Changing an antibody against an archaeal RNA 2',3'-cyclic phosphodiesterase

The target, an archaeal RNA 2',3'-cyclic phosphodiesterase: MARRLPRVRLFLALECPGFDSGPLERELGAKPAGSYHVTLAFLGERPDVAAVAEAAAPACTGRLPLALEYRGLGAFHSPKAARVAWVGVHGAGLAELAQALRFATGSQDRPFVGHVTLARFRPPRDVRKLVLRYGHRDCGSGSVERVTLFRSTLQRGGALHEPLFHIDGKGRAGAITV

The starting antibody Fv: VH: QVQLQESGPGLVKPSETLSLTCTVSGFSLSKFILHWVRQAPGKGLEWLGVINTGGNTFYNTPFTSRLTISVDTSKNQFSLKLSSVTAADTAVYYCAREEGTYFGHWGQGTLVTVSS VL: EIVLTQSPDFQSVTPKEKVTITCRASQSIRTIFHWYQQKPDQSPKLLIKHASELESGIPSRFSGSGSGTDFTLTINSLEAEDAATYYCQQNYSLPVTFGQGTKLEIK

Predicted starting complex, target first:
């Protein structure tokens, strides 16, 4: 019997400069993350990482930097039965960048909703009171200069996100040397 | 060098399907986003639609029910079909390659006349 | 849908004069904005990409400026071969749109 390899998936995302979750993760019963991101395009498994970066890079030309604002606690699928709690991300040009990247890389995604994930719940949790209280909370702002291509590996203890490429507003992709 | 060339019938009868092919050379269809644009005699440029490297399409709103754009990588061709044509569809039809955001390479164009 | 409005629709110009053509977008498109030249019976030809970057092989008398919603194409010292129709384009969001065109004639 052939065993399936570990699932390795790619996604394009923005770093979150100036993001301040404040008390939200504590209120949600979650620990603060070491880093935060806004996913622009989920790419799934791809055999050629460099080809993905090559396809994505031109789509970033003229679309960076972006001024991002982080505000408002929200939930997926609903506040009553939340599986994910998040902070909304807003910025002129953000949705357009996501759509350009999705089209350039062939991503088939639902409509873009800019968000930073704070917590995941198993089983789903009723967070309606928290969403009502924090639905307009200011969580900071910042300017982001680049898109990052990540590899996500699901292993024991959760997802590991490894940055592979940075792409700037001139459409230049650089591999990350670590 | 990069070249694109449109081909197809010059005359199409009303209510029939207009079918055009853009034959490419000097690049791989699988690596570039490709567009169709048309221009009625004496009029401006009208964007019709686009196909991405994964075969997904987006069509301009007036054409969503009548337009099909497809690619055949084995033949280095990408195609346009426009159904139920009328005299308003008489135009020069161009294929173009997107260079990230701009159209850097265009075909020579082919005139299609819709007439009885 | 982002509408691009060019001005003027038509201009008759003496050789060696400076020509300015404007294009206004109905919403911000940053610099994802391009200029094309089209001569009679020819395909459009890219002149200026990303609002201000001159395409290779285009004479330096052509220049572009602008960002956001207001964009300008300038021809310093017009030459007879510049008689053509000029189109602005955005590809900031789908659908791609073009301006209605500006026809330049000599004299």
């Amino acid at each position: 019997m052939a065993r399936r390899l570990p699932r390795v998936r790619l996604f394009l995302a923005l770093e979150c400069p100036g993001f301040d979750s404040g008390p939200l993760e504590r209120e949600l019963g979650a620990k603060p993350a070491g880093s935060y991101h806004v996913t622009l395009a989920f790419l799934g498994e791809r055999p050629d990482v460099a080809a993905v970066a090559e396809a994505a890079a031109p789509a970033c030309t003229g679309r960076l930097p972006l001024a991002l604002e982080y505000r408002g606690l929200g939930a997926f699928h609903s506040p009553k039965a939340a599986r994910v709690a998040w902070v909304g991300v807003h910025g002129a040009g953000l949705a357009e960048l996501a759509q350009a990247l999705r089209f350039a890389t062939g991503s088939q995604d639902r409509p873009f909703v800019g968000h930073v994930t704070l917590a995941r719940f198993r089983p789903p949790r009723d967070v309606r009171k928290l969403v009502l209280r924090y639905g307009h909370r200011d969580c900071g702002s910042g300017s982001v200069e680049r898109v990052t291509l990540f590899r996500s590996t699901l292993q024991r203890g959760g997802a590991l996100h490894e940055p592979l490429f940075h792409i700037d507003g001139k459409g230049r992709a650089g591999a990350i040397t670590v | 060098q990069v070249q694109l060339q449109e081909s197809g019938p010059g005359l199409v009868k009303p209510s029939e399907t207009l079918s055009l092919t853009c034959t490419v050379s000097g690049f791989s269809l699988s690596k570039f986003i490709l567009h169709w644009v048309r221009q009625a005699p004496g009029k401006g440029l009208e964007w019709l639609g686009v196909i991405n490297t994964g075969g997904n399409t987006f069509y301009n709103t007036p054409f969503t029910s009548r337009l099909t754009i497809s690619v055949d990588t084995s033949k280095n061709q990408f195609s346009l079909k426009l159904s139920s044509v009328t005299a308003a569809d008489t135009a020069v039809y161009y294929c173009a390659r997107e260079e990230g955001t701009y159209f850097g390479h265009w075909g020579q164009g082919t005139l299609v006349t819709v007439s009885s | 849908e982002i509408v691009l409005t060019q001005s003027p629709d038509f201009q008759s110009v003496t050789p060696k004069e400076k020509v300015t053509i404007t294009c206004r977008a109905s919403q911000s498109i940053r610099t994802i904005f391009h200029w094309y030249q089209q001569k009679p019976d020819q395909s459009p030809k890219l002149l200026i990409k990303h609002a201000s970057e001159l395409e290779s092989g285009i004479p330096s008398r052509f220049s572009g400026s602008g960002s956001g919603t207001d964009f300008t194409l300038t021809i310093n010292s017009l030459e007879a071969e510049d008689a053509a129709t000029y189109y602005c384009q955005q590809n900031y969001s789908l659908p791609v749109t073009f301006g209605q065109g500006t026809k330049l004639e000599i004299k």

At the starting site, VH Ile33, Val50 and Asn52 gathered around the target's helical Phe103, while VL Arg30, Ile32, His50, Asn91 and Tyr92 met the target loop from Thr61 to Pro65. Antibody residues are marked VH or VL and numbered sequentially along each chain; unmarked residues are the target's.

None of these antibodies was made or assayed; all structures and outcomes were computed. Each candidate was built on, and compared with, the baseline, meaning the best design so far.

1. VH asparagine 52 to tryptophan, with VH glycine 100 to valine: predicted binding deteriorated sharply. VH Asn52 had rested against Phe103 and hydrogen-bonded to its backbone, whereas VH Gly100 only grazed Pro58. The candidate could not be placed reliably on the target, and either larger side chain may have been responsible.

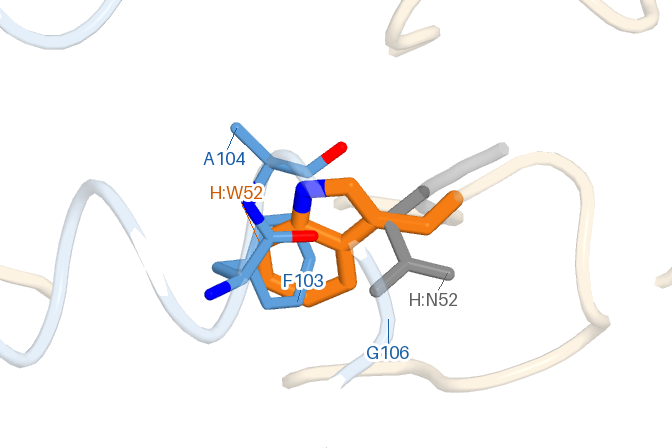
VH asparagine 52 to tryptophan, overlaid on the earlier pose, with the old side chain gray, the new one orange, and target Phe103, Ala104 and Gly106 blue. Each close-up shows one of several predicted models, with close polar atoms joined by dashes; the text counts only contacts that most of the models share.

2. Changing VH asparagine 52 to methionine and VL histidine 50 to leucine gave a binder predicted to be much looser. The new residues still touched Phe103 and Thr61, respectively, but methionine's side chain could not supply the hydrogen bond. VH Ile33 and Val50 also lost Phe103, and VL Arg30 no longer lay against Arg63. A new salt bridge from VL Glu53 to Lys170 apparently did not compensate.

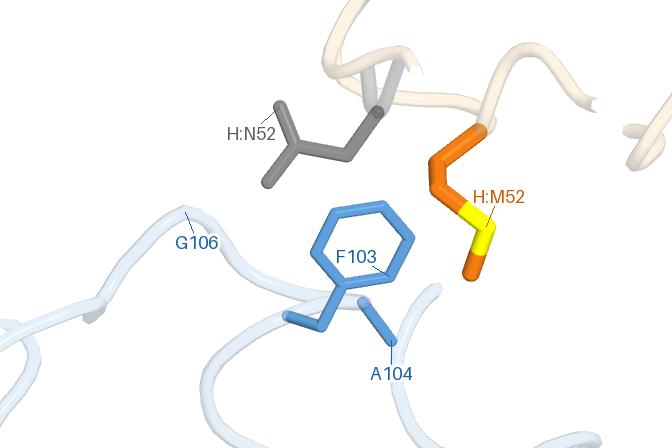
VH asparagine 52 to methionine, beside target Phe103, Ala104 and Gly106.

3. There was reason to expect that changing VH asparagine 56 to arginine made binding neither stronger nor weaker. Asparagine had leaned on Gln108 and hydrogen-bonded to it, while arginine merely brushed Phe103 and Ser107. That bond therefore seemed dispensable, and the baseline stayed.

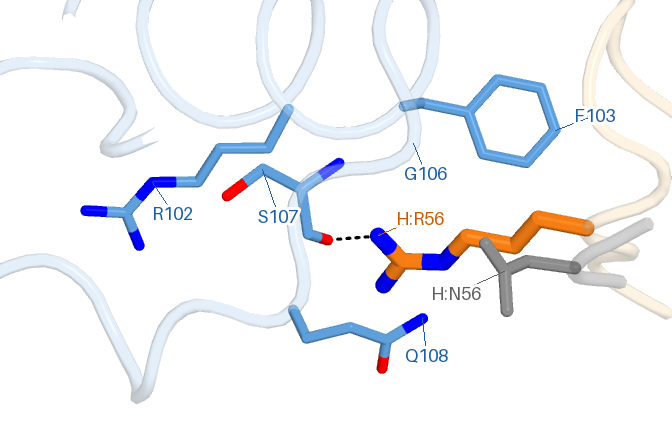
VH asparagine 56 to arginine, near target Phe103, Ser107 and Gln108.

4. For VH asparagine 52 to threonine with VL tyrosine 92 to aspartate, the computed verdict was a large loss. No dependable pose emerged. Threonine may have missed the Phe103 backbone, or aspartate may have been repelled by Glu96, where the tyrosine had rested.

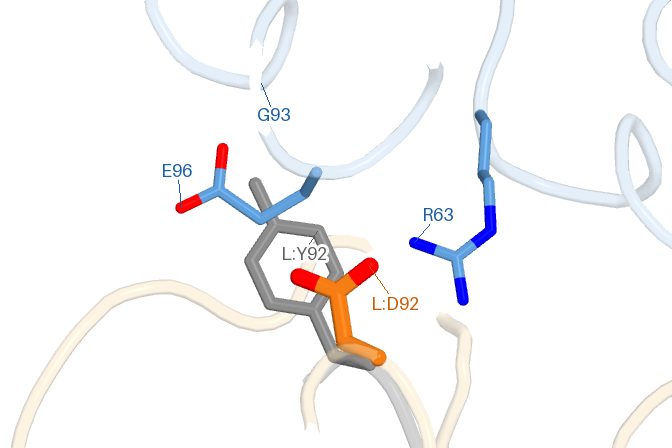
VL tyrosine 92 to aspartate, overlaid on the earlier pose beside target Arg63, Gly93 and Glu96.

5. With VH asparagine 56 changed to tyrosine and VL tyrosine 92 to glutamine, predicted affinity fell steeply. The original residues had contacted Gln108 on the VH side and Arg63 and Glu96 on the VL side. Without a trustworthy new pose, the contacts could not show which change mattered.

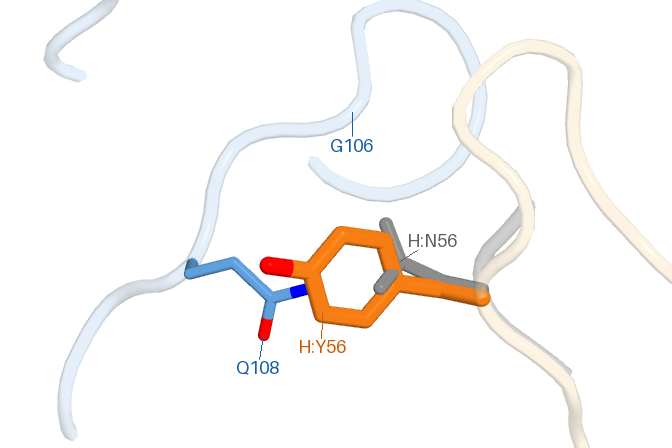
VH asparagine 56 to tyrosine, overlaid on the earlier pose beside target Gly106 and Gln108.

6. As long as it carried both VH asparagine 56 to arginine and VL tyrosine 92 to phenylalanine, the antibody was expected to outbind the baseline. VH Arg56 settled against Phe103. VL Phe92 kept the hydrogen bond from its own backbone to Arg63 and lay against Gly93 as well as Glu96. Since the arginine alone had been neutral, removing the tyrosine hydroxyl probably helped, by itself or in concert with it. Both changes entered the baseline.

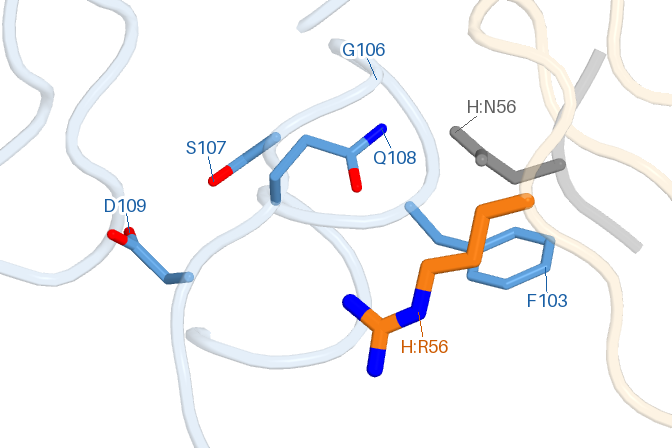
VH asparagine 56 to arginine, near target Phe103 and Gly106 through Asp109.

7. VL arginine 30 to tyrosine, with VL asparagine 91 to methionine: modelled binding worsened greatly. VL Arg30 had hydrogen-bonded to the backbone of Gly62 and Pro65, and the backbone of VL Asn91 to Arg63. The new pose was uncertain, but tyrosine's single hydroxyl seemed a poor substitute for arginine's several hydrogen-bond donors.

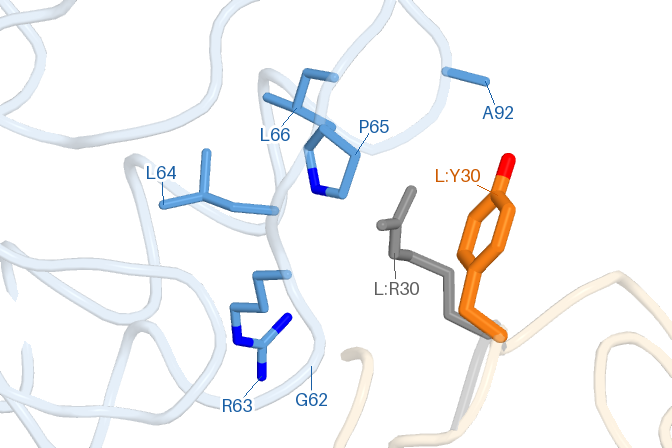
VL arginine 30 to tyrosine, overlaid on the earlier pose beside target Gly62 through Leu66.

8. Changing VH threonine 53 to glycine and VL leucine 94 to isoleucine left a binder predicted to be looser. VH Thr53 had skimmed Phe103 through Gly106, and VL Leu94 had pressed against Phe103; neither replacement held a steady contact. Those losses may have outweighed a new salt bridge from VH Lys31 to Glu54 and new contact between VH Phe58 and Gln99.

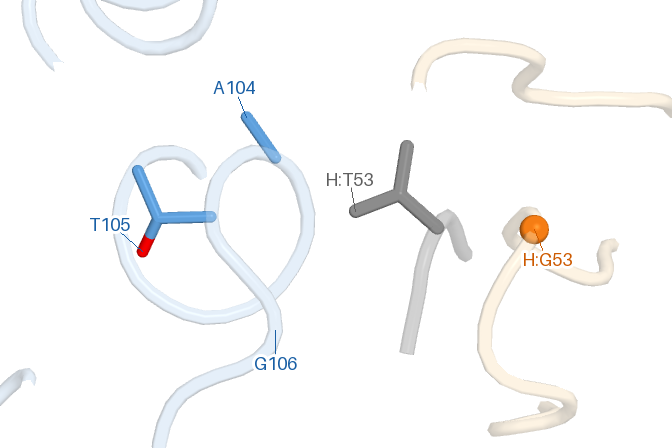
VH threonine 53 to glycine, beside target Ala104, Thr105 and Gly106.

9. Changing VH threonine 101 to leucine and VL phenylalanine 92 to aspartate was expected to make binding much weaker. VH Thr101 had scarcely reached Pro58 and Thr61, so suspicion fell on again trading a ring for a negative charge near Glu96. No reliable pose was available to check this.

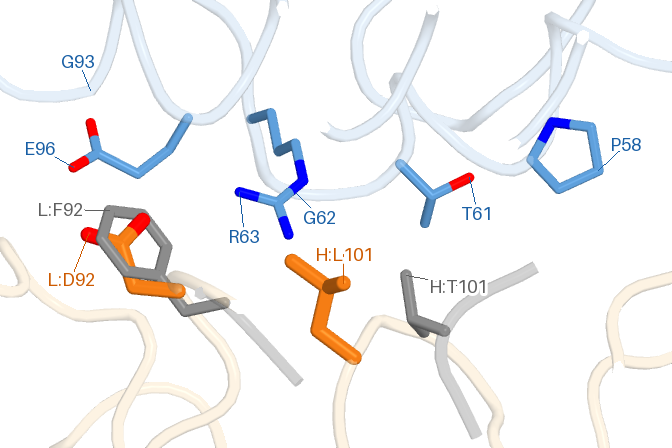
VL phenylalanine 92 to aspartate and VH threonine 101 to leucine, with target Pro58, Thr61, Arg63 and Glu96.

10. For VL arginine 30 to serine with VL phenylalanine 92 to arginine, the predicted verdict was a heavy loss. Both replaced residues had contacted Arg63, and the candidate found no convincing placement. Any attraction between the new arginine and Glu96 was apparently too little to rescue the pair.

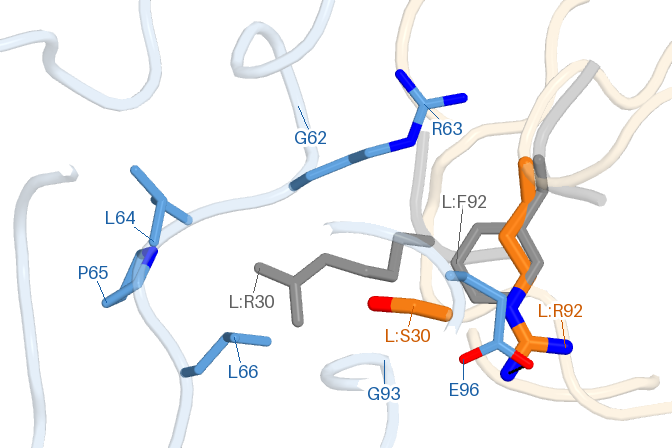
VL phenylalanine 92 to arginine and VL arginine 30 to serine, with target Gly62 through Leu66, Gly93 and Glu96.

11. With VL arginine 30 changed to serine and VL serine 93 to alanine, computed affinity dropped sharply. The pose was again unresolved. VL Ser93 had only brushed Glu96, so the likelier cause was that serine could not span arginine's distance to the target loop.

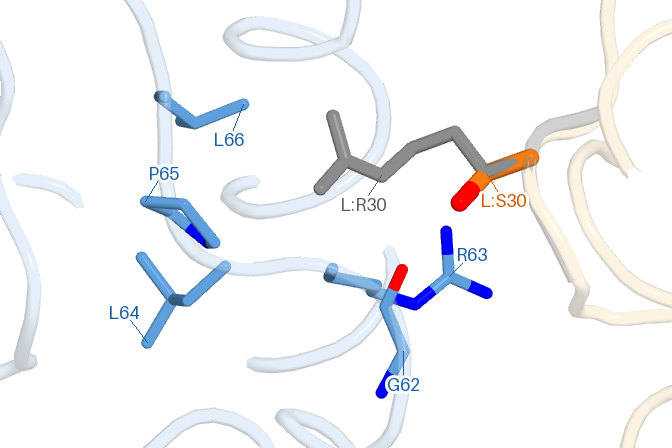
VL arginine 30 to serine, overlaid on the earlier pose beside target Gly62 through Leu66.

12. Carrying VH threonine 53 to alanine and VL arginine 30 to isoleucine, the antibody was expected to fall far short of the baseline. No credible pose resulted. Isoleucine offered hydrocarbon surface but no side-chain donors for the backbone of Gly62 and Pro65, though the VH change may also have contributed.

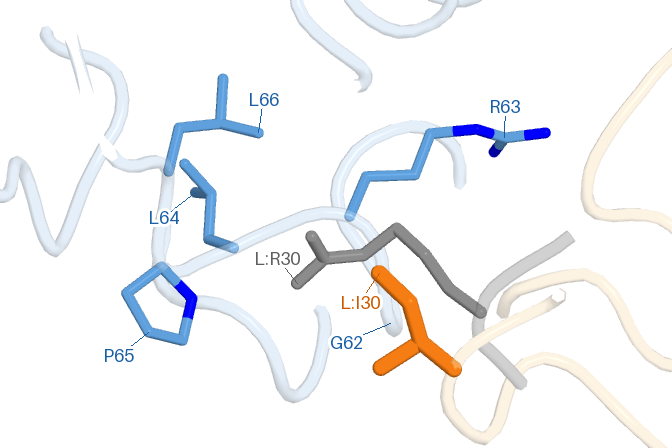
VL arginine 30 to isoleucine, beside target Gly62 through Leu66.

13. VH arginine 56 to tyrosine: predicted binding improved over the baseline. Arginine had leaned on Phe103, whereas tyrosine lay along Gly106, Ser107 and Gln108, a loop that plausibly suited a flat ring. The change was carried forward. It also suggested that VL Gln92 had been the main liability in candidate 5.

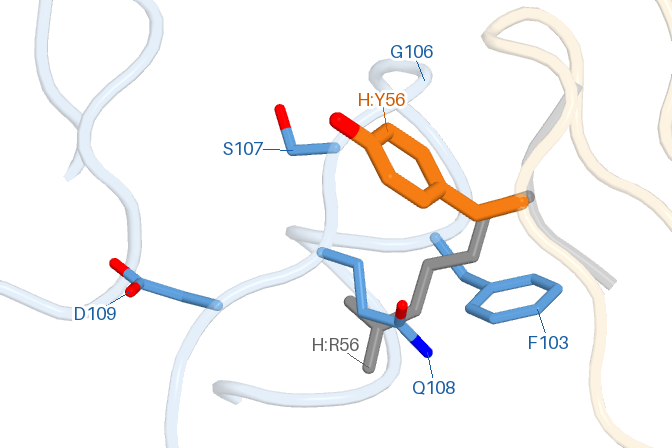
VH arginine 56 to tyrosine, near target Phe103 and Gly106 through Asp109.

14. Changing VL arginine 30 to glycine yielded a binder modelled as far looser. This removed the side chain that had lain against Arg63 and hydrogen-bonded to the backbone of Gly62, Leu64 and Pro65, and no dependable pose remained. Made alone, the change isolated the importance of VL Arg30, which the paired changes had only suggested.

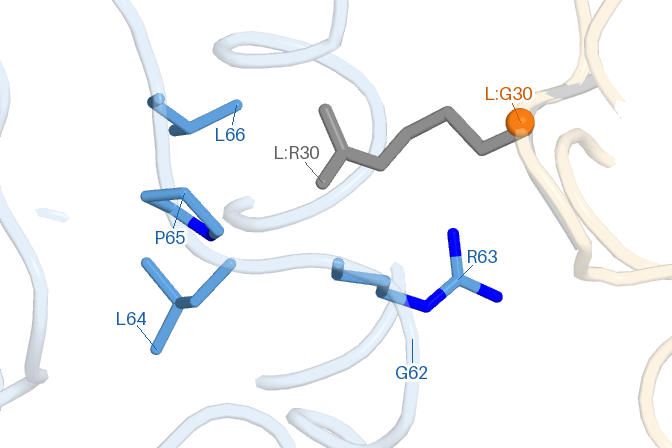
VL arginine 30 to glycine, beside target Gly62 through Leu66.

15. There was reason to expect that changing VH lysine 31 to tyrosine and VL phenylalanine 33 to leucine made binding stronger. The lysine had held no steady contact, but VH Tyr31 hydrogen-bonded to Arg46 and nestled against the helical residues Ala51, Val52, Ala55 and Thr105. Elsewhere, VL Arg30 gained packing against Gly62, while VH Asn52 and Thr53 lost contacts in the Gly106–Ser107 stretch. Neither residue at VL 33 engaged the target steadily, so the tyrosine seemed the likelier contributor, though it was never tried alone. Both changes joined the baseline.

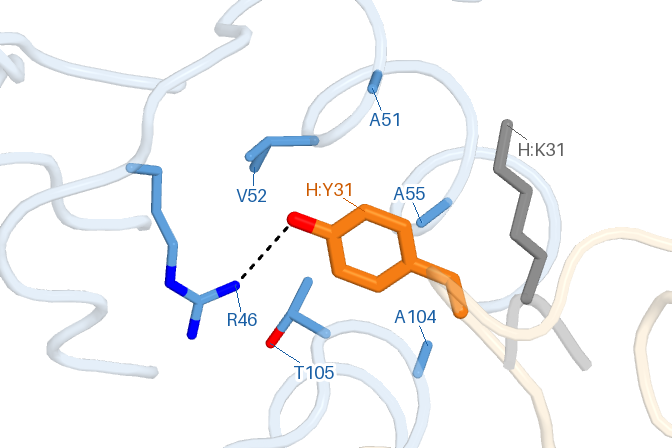
VH lysine 31 to tyrosine, among target Arg46, Ala51, Val52, Ala55 and Thr105.

16. For VH tyrosine 31 to asparagine with VH tyrosine 56 to isoleucine, the computed verdict was a large loss. The antibody adopted a different pose, with VH Asn31 grazing Arg133 and His136, and VH Ile56 against Val131 and Gly135. One or both rings had probably helped hold this baseline in place.

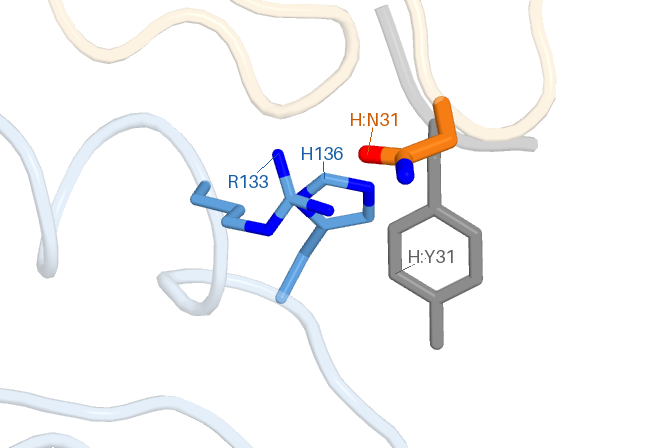
VH tyrosine 31 to asparagine, with the earlier antibody overlaid on the new pose near target Arg133 and His136.

17. With VL leucine 94 changed to tyrosine, predicted affinity held steady. Both side chains rested against Phe103, suggesting room for a ring there but no clear benefit from one. The baseline kept leucine.

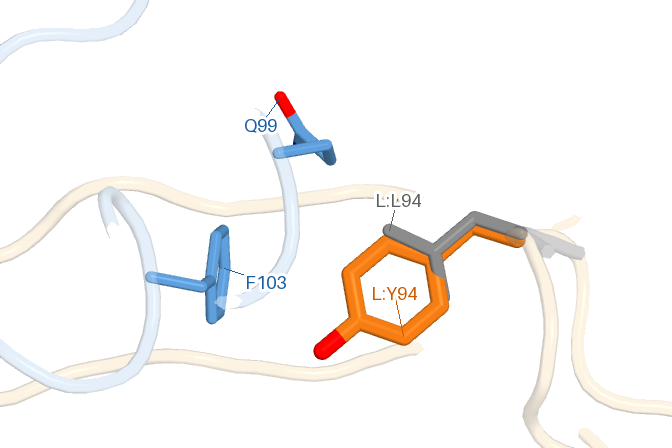
VL leucine 94 to tyrosine, beside target Gln99 and Phe103.

The best design overall was candidate 15: VH: QVQLQESGPGLVKPSETLSLTCTVSGFSLSYFILHWVRQAPGKGLEWLGVINTGGYTFYNTPFTSRLTISVDTSKNQFSLKLSSVTAADTAVYYCAREEGTYFGHWGQGTLVTVSS VL: EIVLTQSPDFQSVTPKEKVTITCRASQSIRTILHWYQQKPDQSPKLLIKHASELESGIPSRFSGSGSGTDFTLTINSLEAEDAATYYCQQNFSLPVTFGQGTKLEIK

It differed from the start by VH Tyr31, VH Tyr56, VL Leu33 and VL Phe92. Its interface was modelled with confidence, and its predicted binding was far better than the starting antibody's.

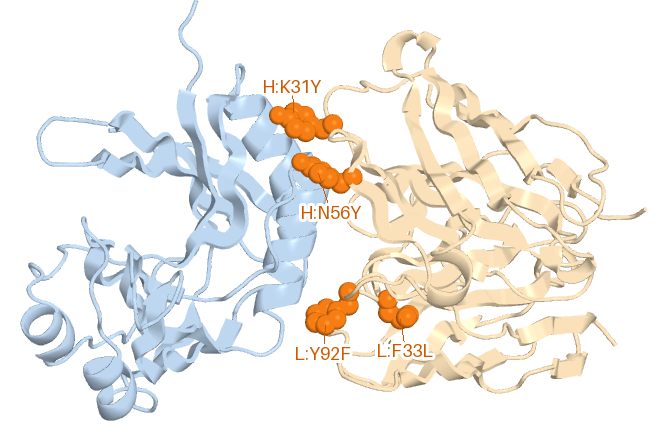
The whole final complex, with the target pale blue, the antibody pale orange, and side chains that differ from the start as orange spheres.

The predictions favored a binder that held both the Thr61–Pro65 loop and Phe103. The loop called for arginine at VL 30 to hydrogen-bond to its backbone, supported by VL Ile32, His50 and Asn91. Around Phe103, the preferred arrangement combined nonpolar VH Ile33 and Val50, leucine or tyrosine at VL 94, and a hydrogen bond from VH Asn52. Aromatic rings were favored beside these anchors: tyrosine at VH 31 against the helical patch near Arg46, tyrosine at VH 56 along Gly106–Gln108, and phenylalanine at VL 92 against Glu96.

The clearest change to avoid was removing VL Arg30. On the evidence of paired changes only, the predictions also disfavored replacing VH Asn52, putting aspartate, glutamine or arginine at VL 92, combining VH Gly53 with VL Ile94, and giving up VH Tyr31 and Tyr56 together.